# Mutating a nanobody against TnpV

The target is the bacterial protein TnpV.

Target sequence: MAEQIYLTQYGLMAERHWREFLPAMVREMEANGTLMEALFEAQEITLDEMEALTRQLETEQKMTPQQAHDTAWEMIRERYILLPPEES

Starting nanobody, numbered sequentially along its chain: AVQLQASGGGFVQPGGSLRLSCAASGFTDSIIAMGWFRQAPGKEREFVSAIYWRSGITYYADSVKGRFTISRDNSKNTVYLQMNSLRAEDTATYYCAATTRINVLRLENYDYWGQGTQVTVSS

Structure prediction before any mutation:
Amino acid sequence: MAEQIYLTQYGLMAERHWREFLPAMVREMEANGTLMEALFEAQEITLDEMEALTRQLETEQKMTPQQAHDTAWEMIRERYILLPPEES
Amino acid sequence: AVQLQASGGGFVQPGGSLRLSCAASGFTDSIIAMGWFRQAPGKEREFVSAIYWRSGITYYADSVKGRFTISRDNSKNTVYLQMNSLRAEDTATYYCAATTRINVLRLENYDYWGQGTQVTVSS
């Protein structure tokens, strides 16, 4: 079912960030054998949301493609990829 | 608003099987996953299983791996929990829940909860 999981830019970014700032979550997911699946899910949701929001910003706010992409990333990045750090 | 209706509980002998269902109404596109939790009398509510809605990738607590199977039907906004080889320690109220957050293993990330359905495993 999930045998063909590939991490690209967002998934790799999430892996680096989660391992550094959310190590307890990572250990829990590794113990369940689900870390790669969670990273892939975060990546795919982010790709879908970035595409939708970028399009909206281009059409409704008349941004250039680059302005729209950068603005969308600032709005989305903490939802799935750059999650708030765990506290000890 | 999202509302979850769990059903399918009952009495069963050890080694028996039950299938739980949880239908969602008012489903929103922000829901990332649905899951099952359970609570036995005098104990804390604990994670049982979860499934990512988009991908169908599944998670299981160690105590149920190999015995329980979670599945979903996106056309009906429904998740199922097939429980096989039931044991006395599986006796609990089973709750379905939905989350908008990526970490599906944390109880506190689930914002929407069903009323629960009782599963009793006894001779």

Every structure and effect described here comes from a computer prediction of the interface, not from measurement.

## CDR3 and CDR2 against the target's helices

Round 1. What does N103D do in CDR3?

Result: Predicted binding is essentially unchanged, and the starting design stays. Aspartate rests on target M25 and M29 as asparagine did, but brings a negative charge near target E28. Binder I102 also loses contact with target Y80, with no clear net cost.

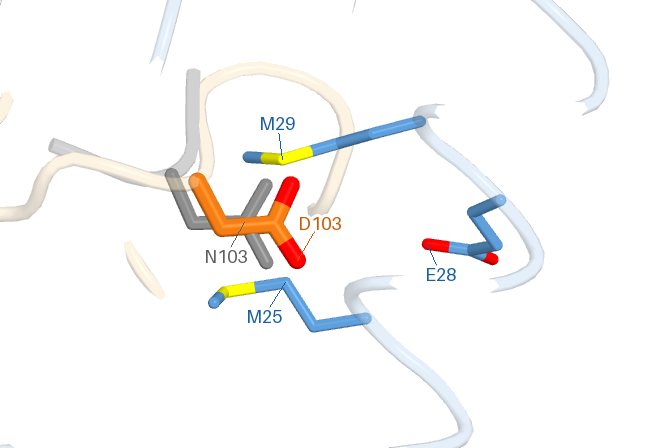
N103D beside target M25, E28 and M29, with the old side chain in gray, the new one in orange and target residues in blue. These views use one predicted model apiece and draw its polar contacts as dashes; the description keeps to bonds found in a majority of the models.

Round 2. How does Y52F fare in CDR2?

Result: It ranks worse than the starting design. The ring still lies against target A38 and E41 without its hydroxyl, while binder N103 loses contact with target M29. The contacts at the mutated position do not explain the drop.

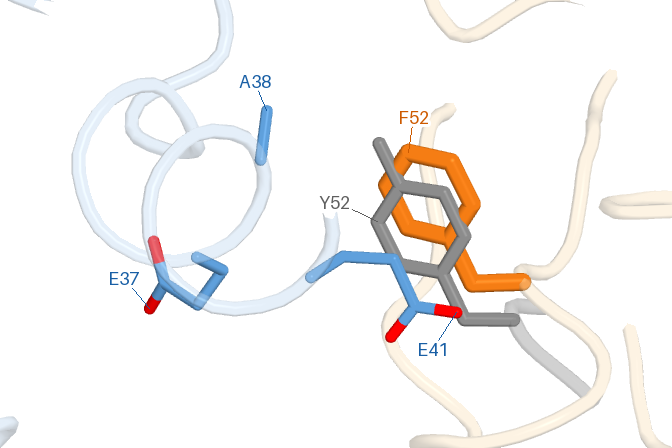
Y52F beside target E37, A38 and E41.

Round 3. What follows from L105E in CDR3?

Result: The predicted effect is strongly negative. Leucine lay against target E28, M29 and N32, whereas the mutant cannot be placed reliably on the target. A carboxylate probably suits neither the nonpolar methionine nor the like charge of E28.

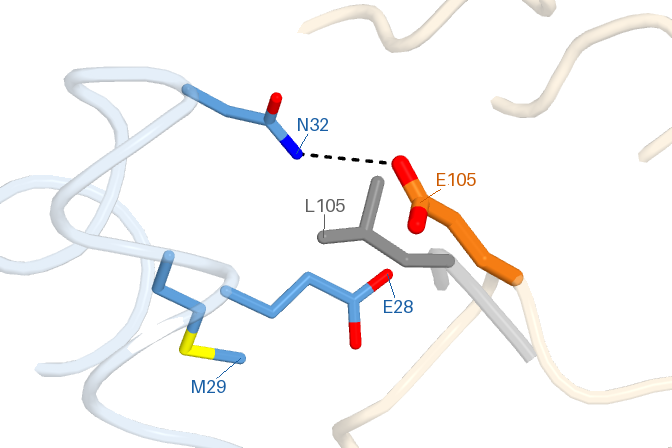
L105E with target E28, M29 and N32.

## CDR1 and its neighboring loops

Round 4. What is the effect of D29F in CDR1?

Result: Predicted binding is improved, making this the best design so far. Neither side chain contacts the target steadily, so the benefit may be indirect. In CDR2, Y52 gains contact with target E37, S55 meets target F40, and R54 forms a backbone hydrogen bond to target E41. Binder I102 and N103 lose their contacts with target Y80 and M25, respectively.

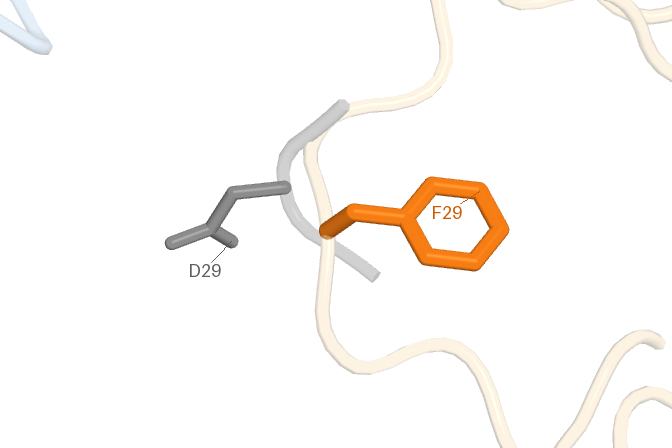
D29F, with the old binder laid onto the new pose and no target residue near enough to draw.

Round 5. How does I31V+I102L, in CDR1 and CDR3, compare?

Result: The pair is a poorer predicted binder than the best design so far. Binder position 31 only grazes target I45 either way. Leucine at 102 keeps target W18, E41 and A42 but trades M25 and A38 for Y80, and binder R54 loses its salt bridge to target E44. Leucine's different branching may fit less well, though neither mutation is tested alone.

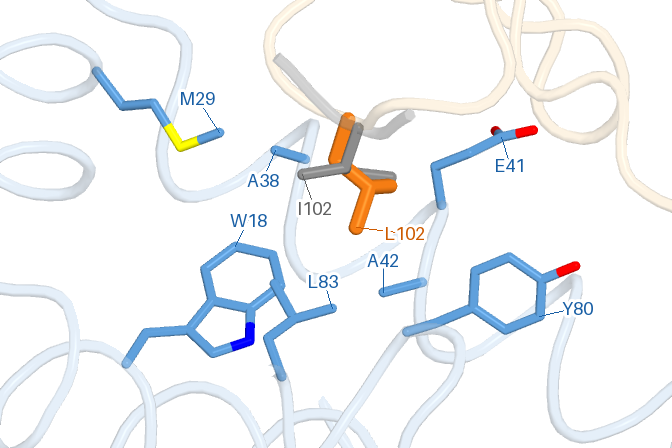
I102L among target residues including W18, A38, E41, A42 and Y80.

Round 6. What happens with I32K+S55R, in CDR1 and CDR2?

Result: This variant ranks far worse, and no dependable pose emerges. Binder I32 had rested on target I45 and Y80, while S55 touched target F40 and hydrogen-bonded to E41. A charge on that nonpolar patch, or a bulky arginine in serine's place, could be responsible.

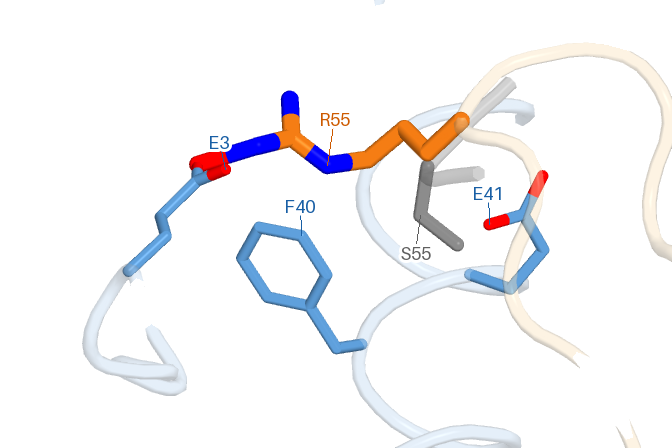
S55R with target E3, F40 and E41.

## The target's acidic surface and the patch around N32

Round 7. What does W53R do in CDR2?

Result: The predicted effect is positive, and W53R joins D29F in the best design so far. Tryptophan only brushed target E41. Arginine makes a backbone hydrogen bond to it and a salt bridge with target E49, while binder I32 also gains contact with E41. A flexible, positive side chain plausibly suits this acidic surface better than a large, little-used ring.

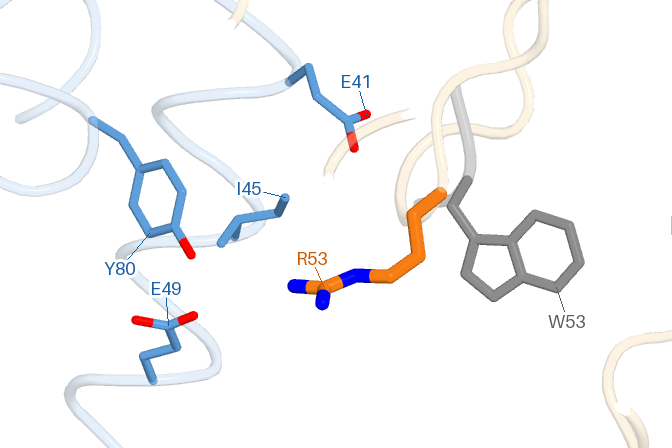
W53R beside target E41, I45, E49 and Y80.

Round 8. Where does I57H, also in CDR2, rank?

Result: It ranks worse than the best design so far. Histidine keeps isoleucine's contact with target E37 and adds target I5, so the contacts offer no clear reason. Touching more residues does not by itself improve a design.

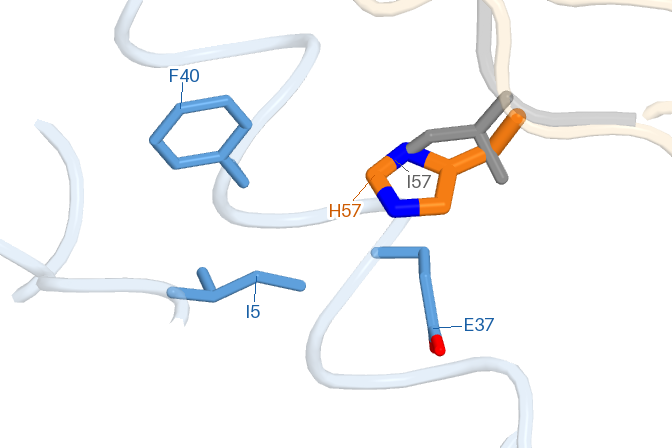
I57H beside target I5, E37 and F40.

Round 9. How does L105Q affect the design?

Result: Predicted binding is sharply reduced. Leucine sat against target N32, but glutamine only skims N32 and T34, and neighboring binder R106 stops packing against target E28. Since glutamine is neutral, charge repulsion is unlikely to be the whole explanation at this position.

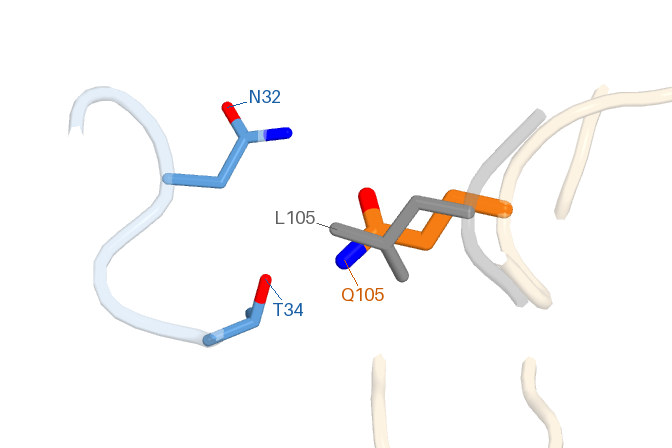
L105Q beside target N32 and T34.

Round 10. What comes of I32Y+R106K, in CDR1 and CDR3?

Result: The predicted effect is negative. Binder I32 touched target E41, I45 and Y80, whereas tyrosine finds no lasting contact. Lysine at 106 keeps the salt bridge to target E28 but loses arginine's packing there. Binder R53 and I102 gain contacts with target Y80, and I102 loses target M25. Lost packing at either mutated site could explain the decline.

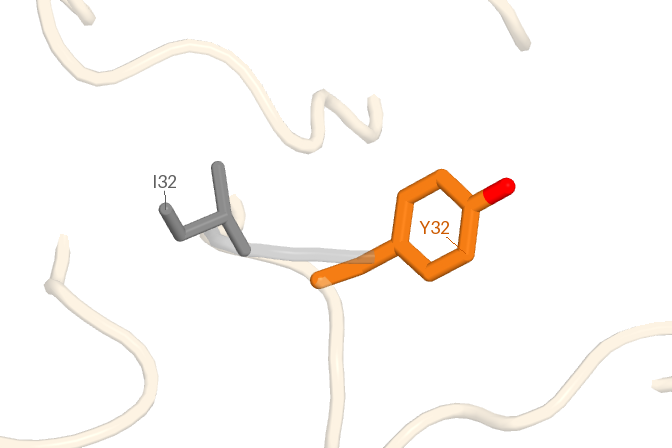
I32Y, with the old binder laid onto the new pose and no target residue close enough to show.

Round 11. What does R54D change in CDR2?

Result: It makes a much poorer predicted binder. Arginine lay along target E44, I45 and D48, forming salt bridges with both acids. Aspartate keeps the backbone hydrogen bond to target E41 and some packing, but loses both bridges and sits near the negative charges of E41 and D48. Attraction has probably turned into repulsion.

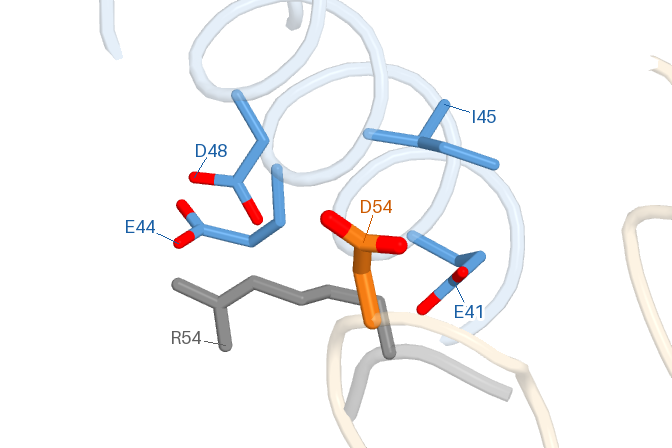
R54D beside target E41, E44, I45 and D48.

Round 12. How does L105N fare?

Result: It ranks far worse. Leucine's packing against target N32 gives way to glancing contact with target E28 and N32. Glutamate, glutamine and asparagine all do badly here, which suggests that the position needs leucine's nonpolar bulk.

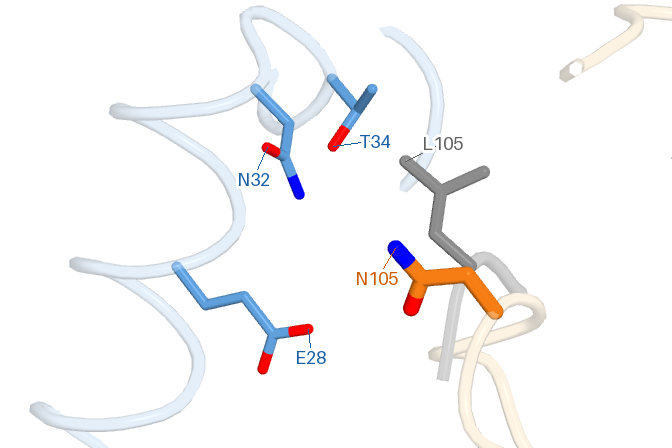
L105N beside target E28, N32 and T34.

Round 13. What is the effect of I57T?

Result: Predicted binding is reduced. Threonine touches target E37 just as isoleucine did, so the contacts leave this unexplained. Both threonine and histidine are more polar than isoleucine, hinting at a preference for a hydrophobic side chain.

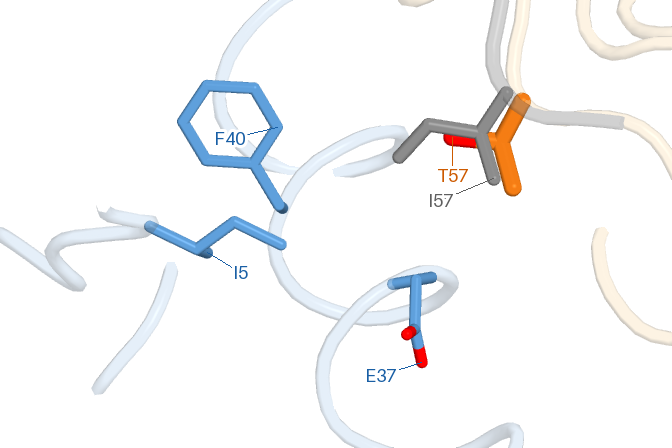
I57T beside target I5, E37 and F40.

Round 14. How does Y59K+R106Q, in CDR2 and CDR3, compare?

Result: The predicted effect is strongly negative. Binder Y59 lay against target T34 and E37. Lysine keeps T34, forms a salt bridge with E37 and hydrogen-bonds to the backbone of target G33. Glutamine at 106 still touches target E28, but a hydrogen bond replaces the salt bridge. Elsewhere, binder I57 gains target I5 and binder I102 loses target M25. The new polar contacts apparently cannot make up for losing the ring, the arginine or both.

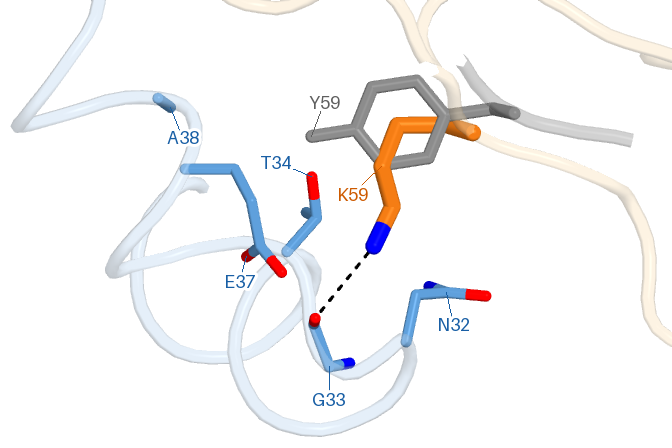
Y59K beside target N32, G33, T34, E37 and A38.

## CDR2 and CDR3 around target A38, E41 and M29

Round 15. What happens with Y52R+S55H in CDR2?

Result: Predicted binding is greatly reduced. Arginine at 52 forms a salt bridge with target E41 but gives up tyrosine's contact with target A38. Histidine at 55 touches target F40, E41 and E44 without serine's hydrogen bonds to E41. Among other shifts, binder R54 loses its backbone hydrogen bond to E41 too. The new salt bridge seems a poor exchange for this network.

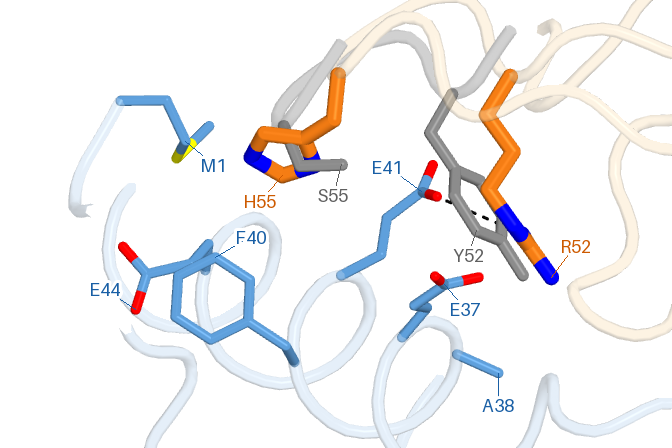
Y52R+S55H among target residues including E37, A38, F40, E41 and E44.

Round 16. Where does Y52F+I102F rank?

Result: It ranks better, and both mutations enter the best design so far. Binder F52 keeps target A38 and E41 and adds E37. Binder F102 keeps target W18, A38, E41 and A42 and exchanges M25 for Y80, so its ring touches two aromatic residues, a plausible advantage. New hydrogen bonds link the backbone of binder F29 to target Y80, and binder N103 to target N32. Binder L105 gains target T34, while binder I32 and R106 lose some packing. This round alone cannot divide the credit between the mutations.

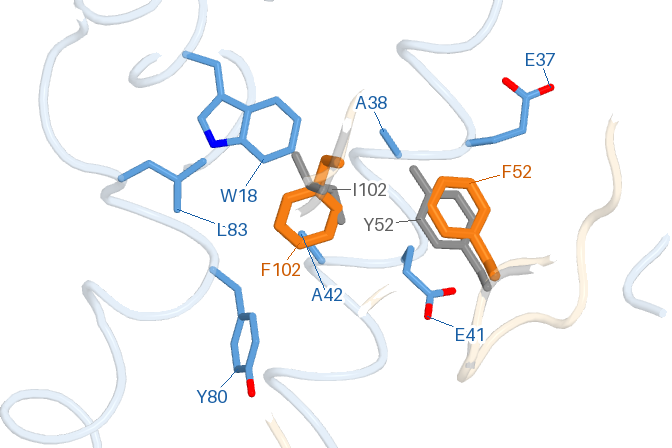
Y52F+I102F among target residues including W18, E37, A38, E41, A42 and Y80.

Round 17. What does R101N+N103D do in CDR3?

Result: Predicted binding is about the same, and the pair is not kept. Binder position 101 goes from no stable contact to a light touch on target M25. Aspartate at 103 keeps target M29 and the hydrogen bond to N32, but swaps a hydrogen bond to target E28 for contact between like charges. Gains elsewhere, including a salt bridge from binder R53 to target E49, may offset that.

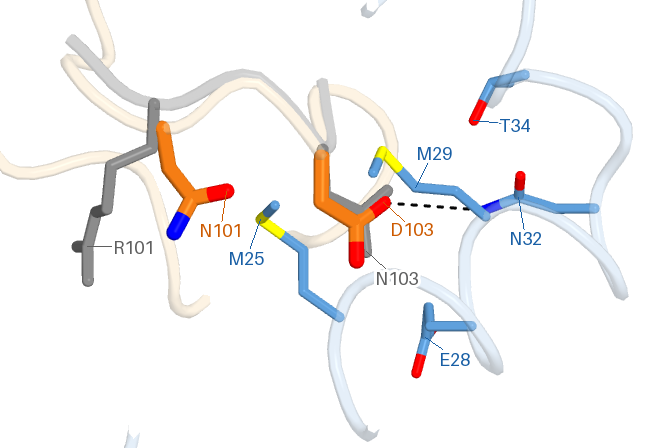
R101N+N103D beside target M25, E28, M29, N32 and T34.

Round 18. What follows from Y59I+N103L?

Result: This is a far poorer predicted binder, with no reliable placement on the target. Binder Y59 had rested on target T34, and binder N103 had hydrogen-bonded to target E28 and N32. Leucine's side chain cannot make such bonds and isoleucine lacks tyrosine's ring, so either mutation could be responsible.

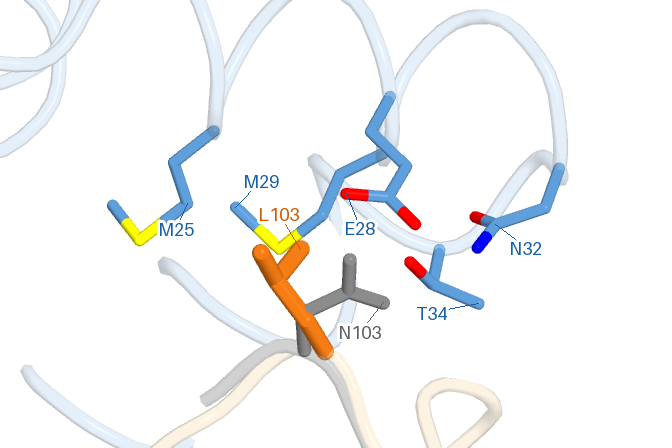
N103L, with the variant laid onto the earlier design's pose, near target M25, E28, M29, N32 and T34.

Round 19. What is the effect of the reversal F102I, with F52 left in place?

Result: The design ranks worse, so F102 stays. Isoleucine gains target M25 and M29 but loses A42 and Y80. Binder N103 loses its hydrogen bond to target N32, although binder I32 and R53 gain contacts. This isolates a benefit from F102 and, since Y52F alone ranks worse in round 2, suggests that I102F drives the gain in round 16.

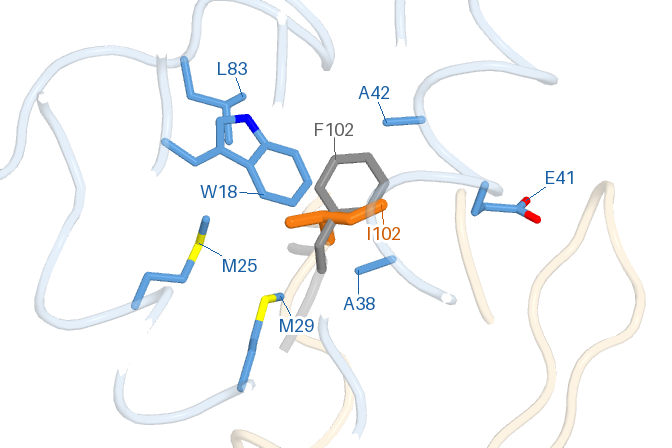
F102I among target residues including W18, M25, M29, A38, E41 and A42.

## The whole interface

The best design overall carries D29F+Y52F+W53R+I102F. It ranks far better than the start, and its interface is predicted with confidence.

Final sequence: AVQLQASGGGFVQPGGSLRLSCAASGFTFSIIAMGWFRQAPGKEREFVSAIFRRSGITYYADSVKGRFTISRDNSKNTVYLQMNSLRAEDTATYYCAATTRFNVLRLENYDYWGQGTQVTVSS

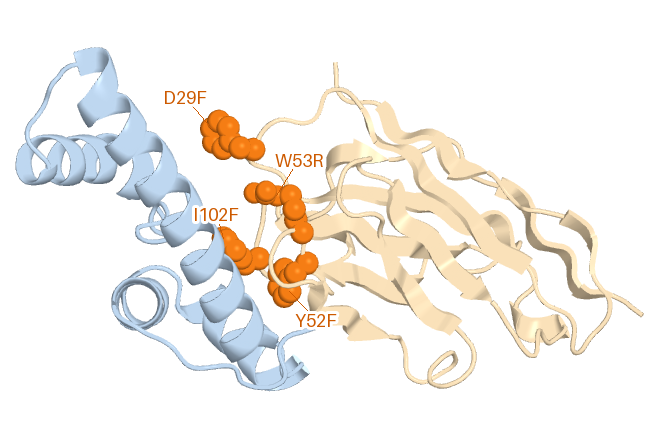
The final complex, with the target in pale blue, the binder in pale orange and the side chains that differ from the start as orange spheres.

What does TnpV want from a binder?

The predictions favor positive charge and hydrogen bonding from CDR2 along the target's acidic helix. Binder R54 pairs with target E44 and D48, while binder R53, R54 and the small S55 all hydrogen-bond to target E41. Arginine is preferred to tryptophan at 53, although its salt bridge to target E49 comes and goes and is absent from the final model.

In CDR3, they favor phenylalanine at 102, against target W18, A38, A42 and Y80, and leucine at 105, beside target N32 and T34. Binder N103 and R106 supply polar contacts with target E28, and aspartate is tolerated at 103. Elsewhere in the binder, phenylalanine is preferred to aspartate at 29, and isoleucine to the more polar residues tried at 57. The best design also keeps I32, Y59 and an aromatic ring at 52, but the evidence for these, as for S55 and R106, comes from paired mutations.

The predictions argue most clearly against an acid at binder position 54 and polar side chains at 105. They also caution against adding positive charge simply because the target is acidic: the pairs that put it at binder positions 32, 52, 55 or 59 all rank far worse, even when a new salt bridge forms.